# Designing a minibinder against Kanaloavirus endonuclease V

The surface covered by this binder is made of two loops and some neighbouring strand residues on DNA endonuclease V from an unclassified Kanaloavirus. It mixes arginines, polar groups and exposed hydrophobic side chains. The binder is a helical miniprotein of 71 residues. All structures and binding effects here are computed, not measured.

Target sequence, possibly one domain of the protein: MDYKVIDNFLPEYIFPEVQETIVWNPEFPWYISPAVARQPGEDGDDGNWNWYASHTFYDMNRPSSPFWEIIDRYFLETFCKEDMCRSFIRAKANFYANKGDDLIEHPQHMDYGFQHTAAVFSLNTCDGFTRLADGTKIDSVANRIVFFDGSSQHNSTTCTNQKGRFNINFNFL

Starting binder: MGIYFDTDEETEAFYEEVLAPMSPESQEQYLQVFLEDVEYAEAAGELSPERLAALRRHYRVAKKLVRESQQ

Predicted structure:
Amino acid sequence: MDYKVIDNFLPEYIFPEVQETIVWNPEFPWYISPAVARQPGEDGDDGNWNWYASHTFYDMNRPSSPFWEIIDRYFLETFCKEDMCRSFIRAKANFYANKGDDLIEHPQHMDYGFQHTAAVFSLNTCDGFTRLADGTKIDSVANRIVFFDGSSQHNSTTCTNQKGRFNINFNFL
Amino acid sequence: MGIYFDTDEETEAFYEEVLAPMSPESQEQYLQVFLEDVEYAEAAGELSPERLAALRRHYRVAKKLVRESQQ
């Protein structure tokens, strides 16, 4: 499984601004979804819903959030400058609440069926991770990004050692 | 917002590269997602005329390449 991890992806003076805007800003809207990466009723009937919160910055080939500027300025500009991204598909922030003593590993999924680049940027350090198709675990470390094939199976987790796990998912060609 | 190229040749080269690793089924999935984006952009009126025209042109090039590969 080909993947690339970059630590300290954003400059030291920029990362706190991004983190503050998304994680600590009470004006940042989060939208509740009833289940991560699965059909209603599959594994949620045990009374332990795999709900999470998300915020879409970009989809449908256009910005979808008043908070798009932080993504455009600090991520898209870098992706394009490094010749990594020539066609942008989606950017979405995720919040997975700490739900108790056990780390919950969510069902595997692919973001789109066609080959493209996925990236997961971690907004905080916690014991959660992204698991790739070959079983590789990429730990959540603040200001770390991982790039991998978004058409491959992968999954998210909650965490147990923080109040929640925050990241941003990107998809592009 | 992706990168939009000035010439049809540059645009075609880009989509040839993007489509090459995809199976025929994946190419159709990609076109369907792209078409939905174009249809949304046409209905919403949020993009400038220049950006909408670029989006339509990119879709047409990608579709042409997928259809040619099926022959």
């Amino acid at each position: 499984m080909d993947y690339k991890v970059i630590d300290n992806f954003l400059p030291e003076y920029i990362f706190p601004e991004v983190q503050e805007t998304i994680v600590w800003n009470p004006e940042f809207p989060w939208y509740i979804s009833p289940a991560v990466a699965r059909q209603p009723g599959e594994d949620g009937d045990d009374g332990n819903w795999n709900w999470y919160a998300s915020h879409t910055f970009y989809d449908m080939n256009r910005p979808s959030s008043p908070f798009w500027e932080i993504i455009d300025r600090y991520f898209l500009e870098t992706f394009c400058k490094e010749d990594m991204c020539r066609s942008f598909i989606r950017a979405k922030a995720n919040f997975y609440a700490n739900k108790g003593d056990d780390l919950i590993e969510h069902p595997q999924h692919m973001d789109y069926g066609f080959q493209h680049t996925a990236a997961v940027f971690s907004l905080n350090t916690c014991d959660g991770f992204t698991r790739l198709a070959d079983g590789t675990k990429i730990d959540s470390v603040a200001n770390r990004i991982v790039f991998f094939d978004g058409s491959s199976q992968h999954n998210s987790t909650t965490c147990t050692n923080q109040k929640g796990r925050f990241n941003i998912n990107f998809n592009f060609l | 917002m992706g990168i939009y190229f000035d010439t049809d040749e540059e645009t075609e080269a880009f989509y040839e590269e993007v489509l090459a690793p995809m199976s025929p089924e994946s190419q159709e999935q990609y076109l369907q997602v792209f078409l939905e984006d174009v249809e949304y952009a046409e209905a919403a009126g949020e993009l400038s005329p220049e950006r909408l025209a670029a989006l339509r042109r990119h879709y047409r090039v990608a579709k042409k390449l997928v259809r040619e590969s099926q022959q």

The loops contribute target M60 to R62 and Y112 to Q115, and the strands contribute target R86, S87 and L173. Below, residues belong to the binder unless marked as the target's. Each step modifies the best design so far and is compared with it.

## Step 1: L55V

L55, in helix 3, rests against target N61. With L55V in place, predicted binding falls. Valine hardly reaches N61, and D37 loses its hydrogen bond to that same residue, so the shorter side chain probably leaves this spot less well supported. Leucine stays.

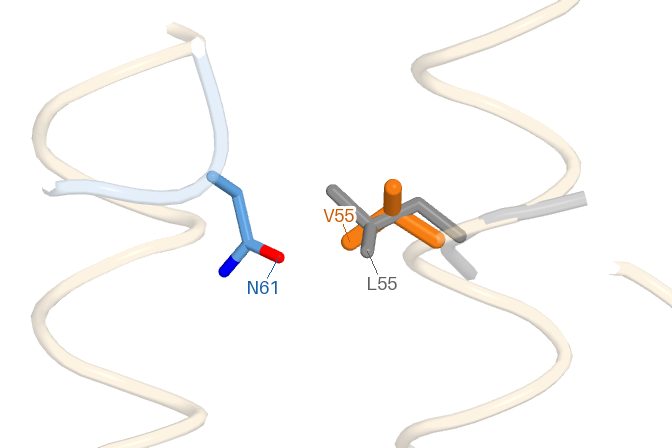
L55V beside target N61, with the old side chain gray, the new one orange and target residues blue. Here and below, any dashes link polar atoms that lie close in one sampled model; the text counts only contacts that most of the models share.

## Step 2: L47F

The loop residue L47 only grazes target N61 and R62. The computed binding call for L47F is a gain. Phenylalanine lies against both residues, and R51 gains a hydrogen bond to the backbone of target N61. The larger ring seems to fill space that leucine leaves open. L47F is carried forward.

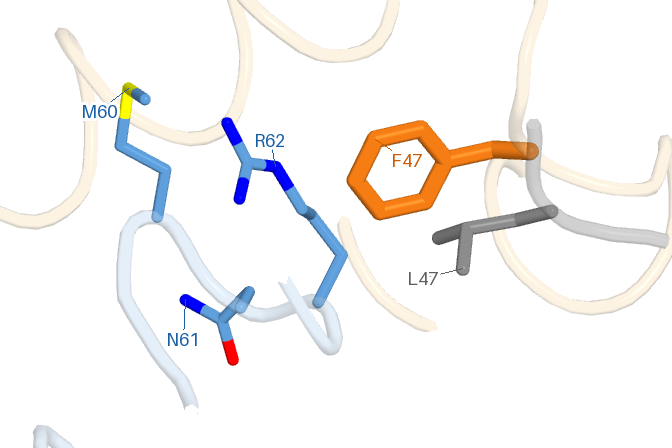
L47F with target M60, N61 and R62.

## Step 3: P21D

P21, in the loop after helix 1, sits against target Q115. As a result of P21D, much of the predicted affinity is lost. The variant cannot be placed reliably on the target. Proline restricts the backbone, so aspartate may loosen the loop while also replacing a nonpolar contact with a charge. Proline stays.

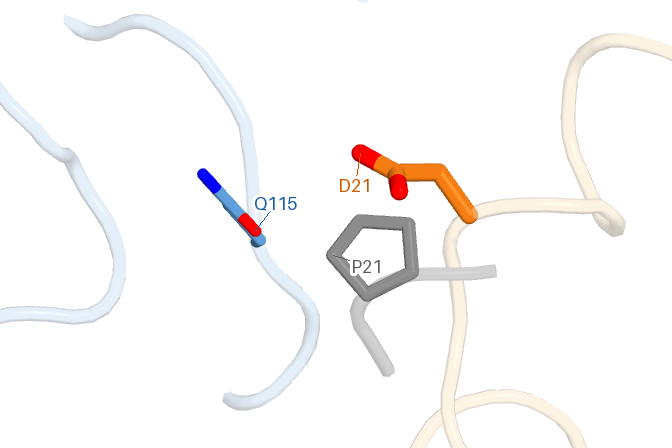
P21D near target Q115.

## Step 4: M22I and S26R

M22 in the loop and S26 in helix 2 both touch target F114, and S26 hydrogen-bonds to the backbone of target G113. Under this double variant, interaction is predicted to be strongly disfavoured. No dependable binding geometry emerges. Arginine may be too bulky so near the target backbone, but branched isoleucine could also be responsible. Neither is kept.

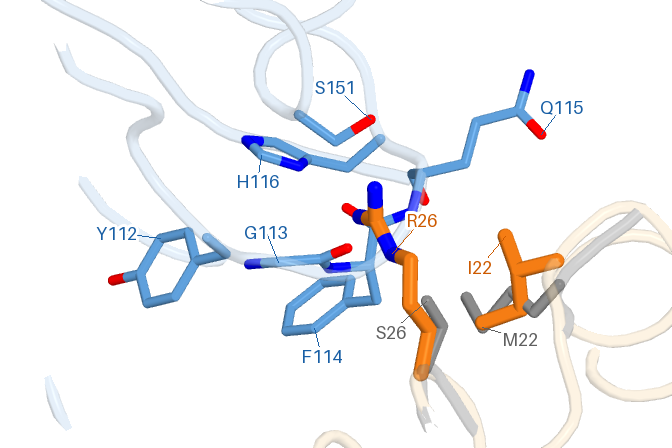
M22I and S26R laid onto the earlier pose, with target Y112 to H116 and S151.

## Step 5: E46D

The loop residue E46 forms a salt bridge with target R62. With E46D in place, modelled binding falls. Aspartate keeps the charge but makes only faint contact with R62. It is one methylene shorter, which suggests that reach matters as well as charge. Glutamate stays.

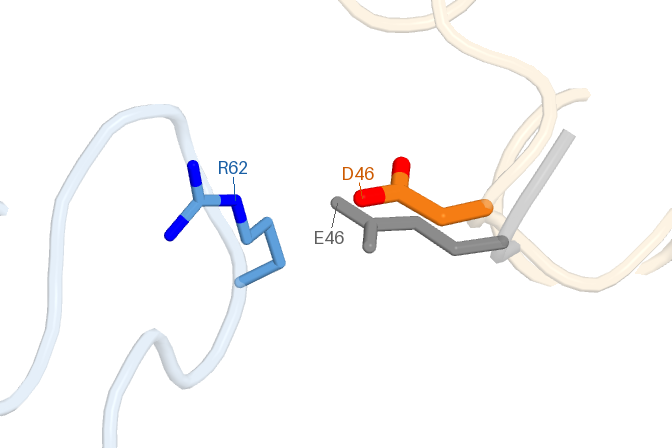
E46D beside target R62.

## Step 6: V18I and P21G

V18, in helix 1, contacts target L173, while P21 meets target Q115. The predicted call for this pair is a large loss. Both contacts fade, although I3 gains one with target S87. Removing proline again may loosen the loop, but the isoleucine's share is unknown. Both substitutions are dropped.

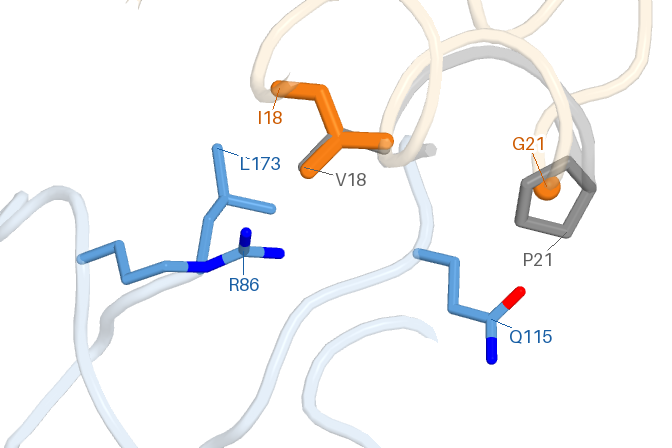
V18I and P21G with target R86, Q115 and L173.

## Step 7: V33I

V33, in helix 2, nestles against target Y112 and F114. As a result of V33I, predicted affinity is neither gained nor lost to any clear degree. Isoleucine keeps only the Y112 contact. Q29 gains hydrogen bonds to the target backbone at G113 and F114, while D37 loses some contact with target N61. These changes may cancel out, and valine is retained.

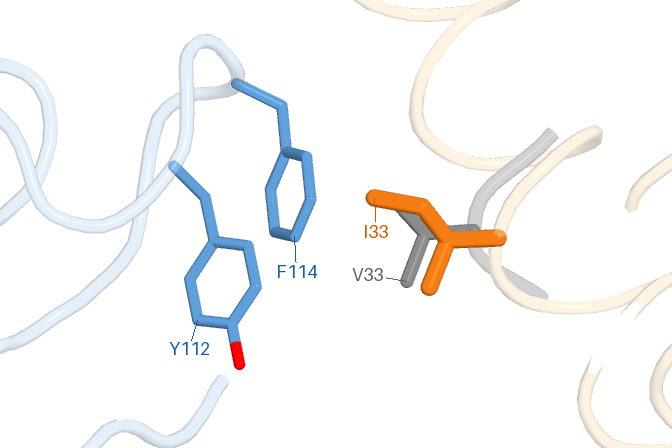
V33I with target Y112 and F114.

## Step 8: E46R and L55I

E46 pairs with the charge of target R62, and L55 leans on target N61. Under the combined variant, interaction is expected to be strongly disfavoured. Its placement on the target is uncertain. Facing one arginine with another probably turns attraction into repulsion, though isoleucine, branched like the earlier valine, may contribute. Neither is kept.

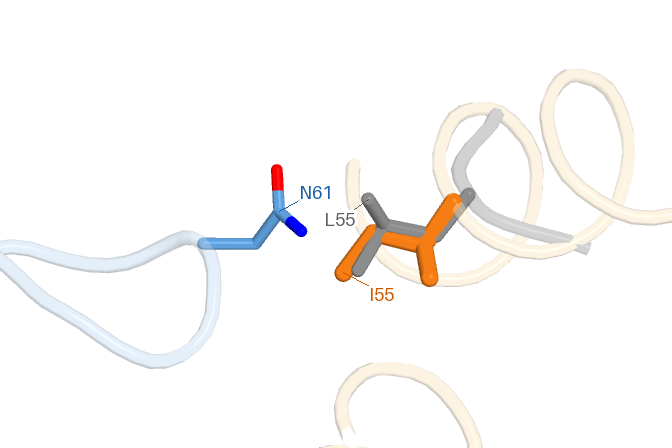
L55I laid onto the earlier pose, near target N61.

## Step 9: F34V

F34, in helix 2, only brushes target N61. With F34V in place, predicted binding falls. Valine has no consistent target contact. V18 loses target L173 and F47 loses target N61, although I3 and Q29 gain contacts. So slight a direct role does not explain the result, and the ring may instead brace the binder's fold. Phenylalanine stays.

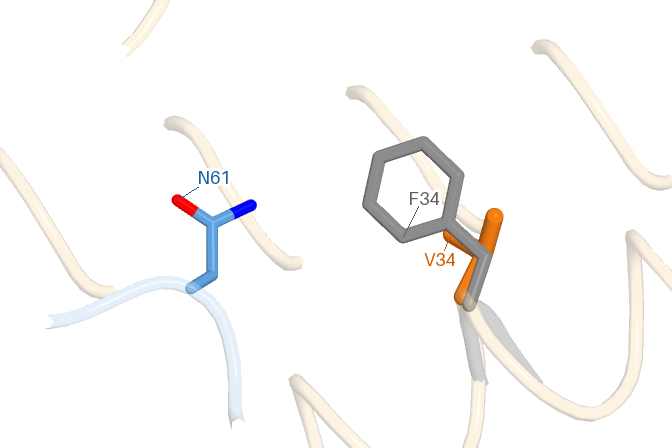
F34V near target N61.

## Step 10: D37P

D37, in helix 2, touches target M60 and N61 and hydrogen-bonds to the latter. The computed call for D37P is a loss. Proline keeps only M60, and the binder shifts. Y15 and Y30 gain hydrogen bonds to target S87, but the E17 salt bridge to target R86 disappears, along with contacts from V18 and S26. Proline cannot replace the polar side chain and probably distorts the helix. It is dropped.

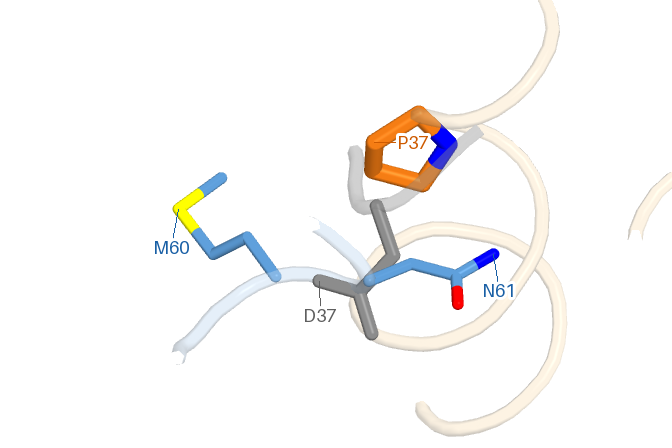
D37P with target M60 and N61, the old binder laid onto the new pose.

## Step 11: F14I and E17M

In helix 1, F14 lies against target R86 and S87, and E17 forms a salt bridge with that arginine. As a result of these substitutions, predicted affinity drops sharply. Isoleucine scarcely meets R86, while methionine touches it without a complementary charge. Losing the ring, the salt bridge or both could account for this. Neither substitution is kept.

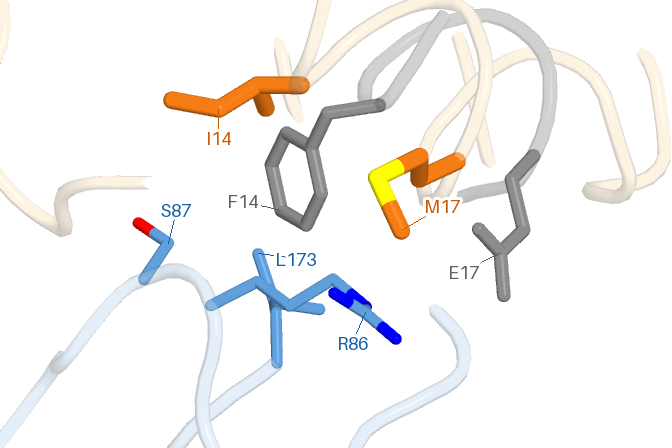
F14I and E17M with target R86, S87 and L173.

## Step 12: D37M

D37 still contacts target M60 and hydrogen-bonds to target N61. Under the D37M variant, interaction is predicted to be strongly disfavoured. The complex has no trustworthy arrangement. Methionine suits a helix, so this result suggests that the position needs a polar hydrogen-bond acceptor, whatever proline does to the backbone. Methionine is dropped.

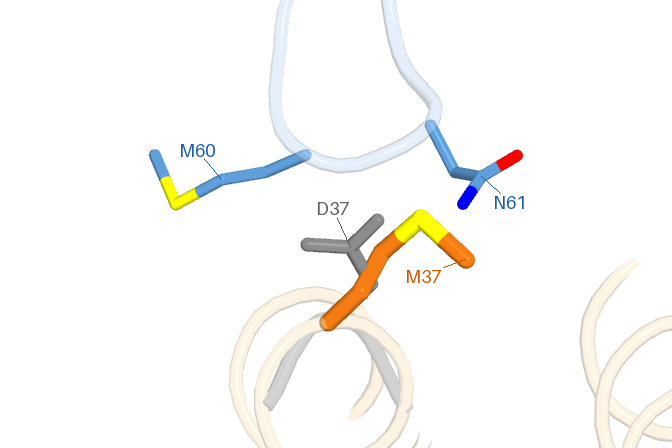
D37M laid onto the earlier pose, with target M60 and N61.

## Step 13: M22Q

M22 makes a nonpolar contact with target F114. With M22Q in place, predicted binding rises. Glutamine lies against target Q115 and hydrogen-bonds to its backbone, and S26 switches its own hydrogen bond there from target G113. F5 and V18 gain contacts on the target strand, while D37 and F47 lose some with target N61. The amide probably helps by engaging backbone that a hydrophobic side chain cannot satisfy. M22Q is carried forward.

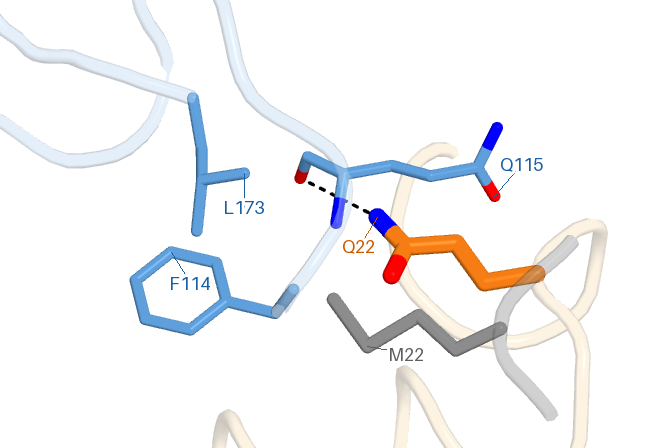
M22Q with target F114, Q115 and L173.

## Step 14: I3N

I3, in the N-terminal loop, touches target L76 in this comparison. The predicted call for I3N is essentially no change. Asparagine makes only marginal contact with target R86. The partners of I3 vary between models, suggesting a mobile segment that contributes little. Isoleucine is retained.

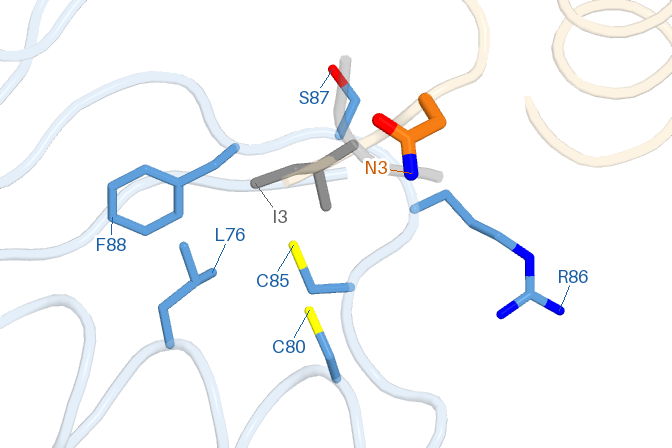
I3N with target L76, C80 and C85 to F88.

## Step 15: Y40F and L55R

Y40, in helix 2, covers target M60 and R62 and hydrogen-bonds to R62, while L55 adjoins target N61. As a result of this pair, much of the modelled affinity is lost. No reliable bound position is found. Phenylalanine lacks the hydrogen-bonding hydroxyl, and arginine brings positive charge toward target R62, so either could be the cause. Both are dropped.

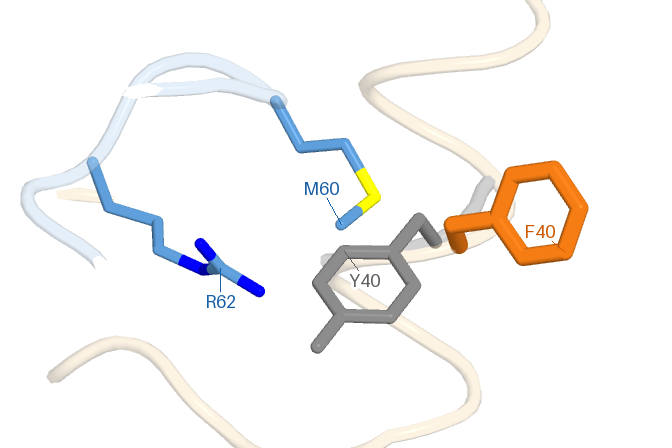
Y40F laid onto the earlier pose, with target M60 and R62.

## Step 16: F14M and F34L

F14 now spans target R86, S87 and L173, and F34 rests against target N61. Under this variant, interaction is expected to be strongly disfavoured. Methionine keeps R86 and S87 but misses L173, and leucine only skims N61, though R51 gains contact with target R62. The result fits a preference for rings at these positions, without separating the two. Both phenylalanines stay.

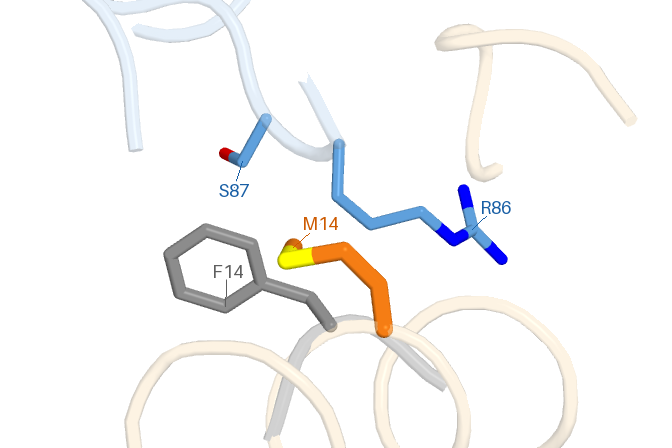
F14M with target R86 and S87, the old binder laid onto the new pose.

## Step 17: Q29A and D37E

In helix 2, Q29 touches target G113 and F114, while D37 contacts target M60 and hydrogen-bonds to target N61. With both substitutions in place, predicted binding rises. Alanine keeps only G113, and glutamate preserves the aspartate's interactions, so the contacts do not explain the gain. Both new residues generally favour helices more than the old ones, which may help, but neither can be credited alone. Both are carried forward.

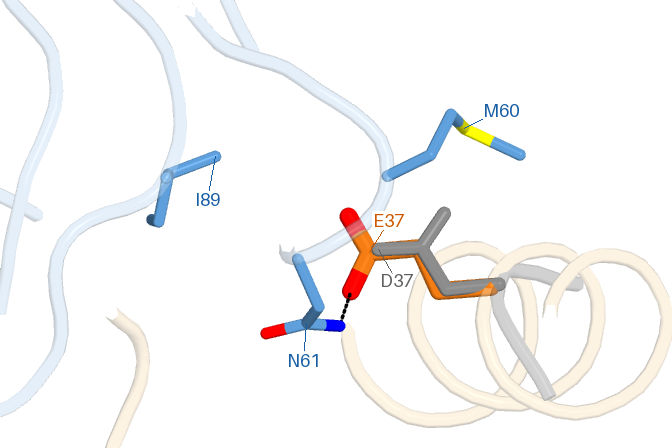
D37E with target M60, N61 and I89.

## Step 18: I3E and S26N

Here I3 lies against target R86 and S87, and S26 lightly contacts target G113 to Q115. The computed call for this pair is a large loss. The variant's position on the target is unresolved. Position 3 tolerates asparagine, and both variants that enlarge S26 fare poorly, so crowding at 26 is plausible. The new charge at 3 cannot be excluded as a cause. Neither is kept.

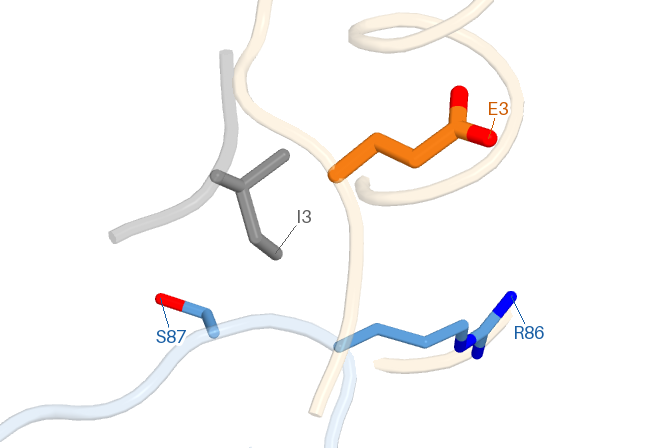
I3E laid onto the earlier pose, with target R86 and S87.

## The resulting design

The best design overall comes from step 17 and carries M22Q, Q29A, D37E and L47F. It is predicted to bind far better than the starting binder, with a confidently modelled interface.

Final binder: MGIYFDTDEETEAFYEEVLAPQSPESQEAYLQVFLEEVEYAEAAGEFSPERLAALRRHYRVAKKLVRESQQ

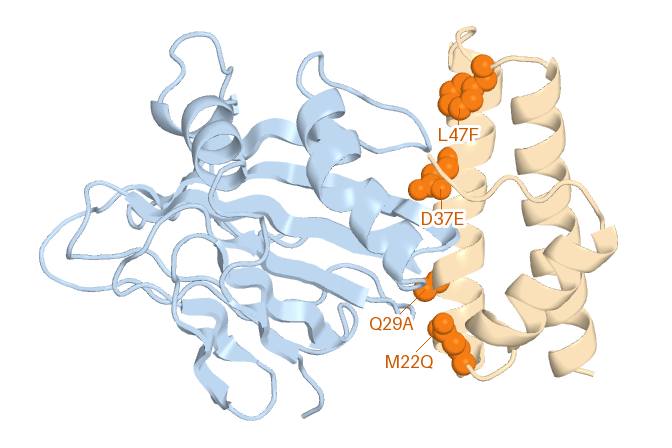
The final complex, with the target pale blue, the binder pale orange and side chains that differ from the start as orange spheres.

## What this target wants from a binder

Around target M60 to R62, the predictions favour acidic side chains surrounded by bulky ones. Position 37 suits a carboxylate that hydrogen-bonds to target N61, and position 46 needs glutamate's reach to target R62. Y40 adds a ring and a hydrogen bond, while F47 and L55 fill in around the loop. F34 appears to give indirect support.

At target Y112 to Q115, they favour glutamine at 22 to engage the backbone, proline at 21, and a small hydrophobic residue at 33 against the aromatic rings. A29 and Y30 complete this patch, with Y30 also reaching target L173. On the strands, the favoured design sets F14 against target R86, S87 and L173, and pairs E17 with R86.

The predictions argue against shortening residues 34, 46 or 55, replacing P21, or putting proline or methionine at 37. Positive charge near target R62, larger residues at 26 and loss of the F14 ring also look unfavourable, although that evidence comes only from paired substitutions.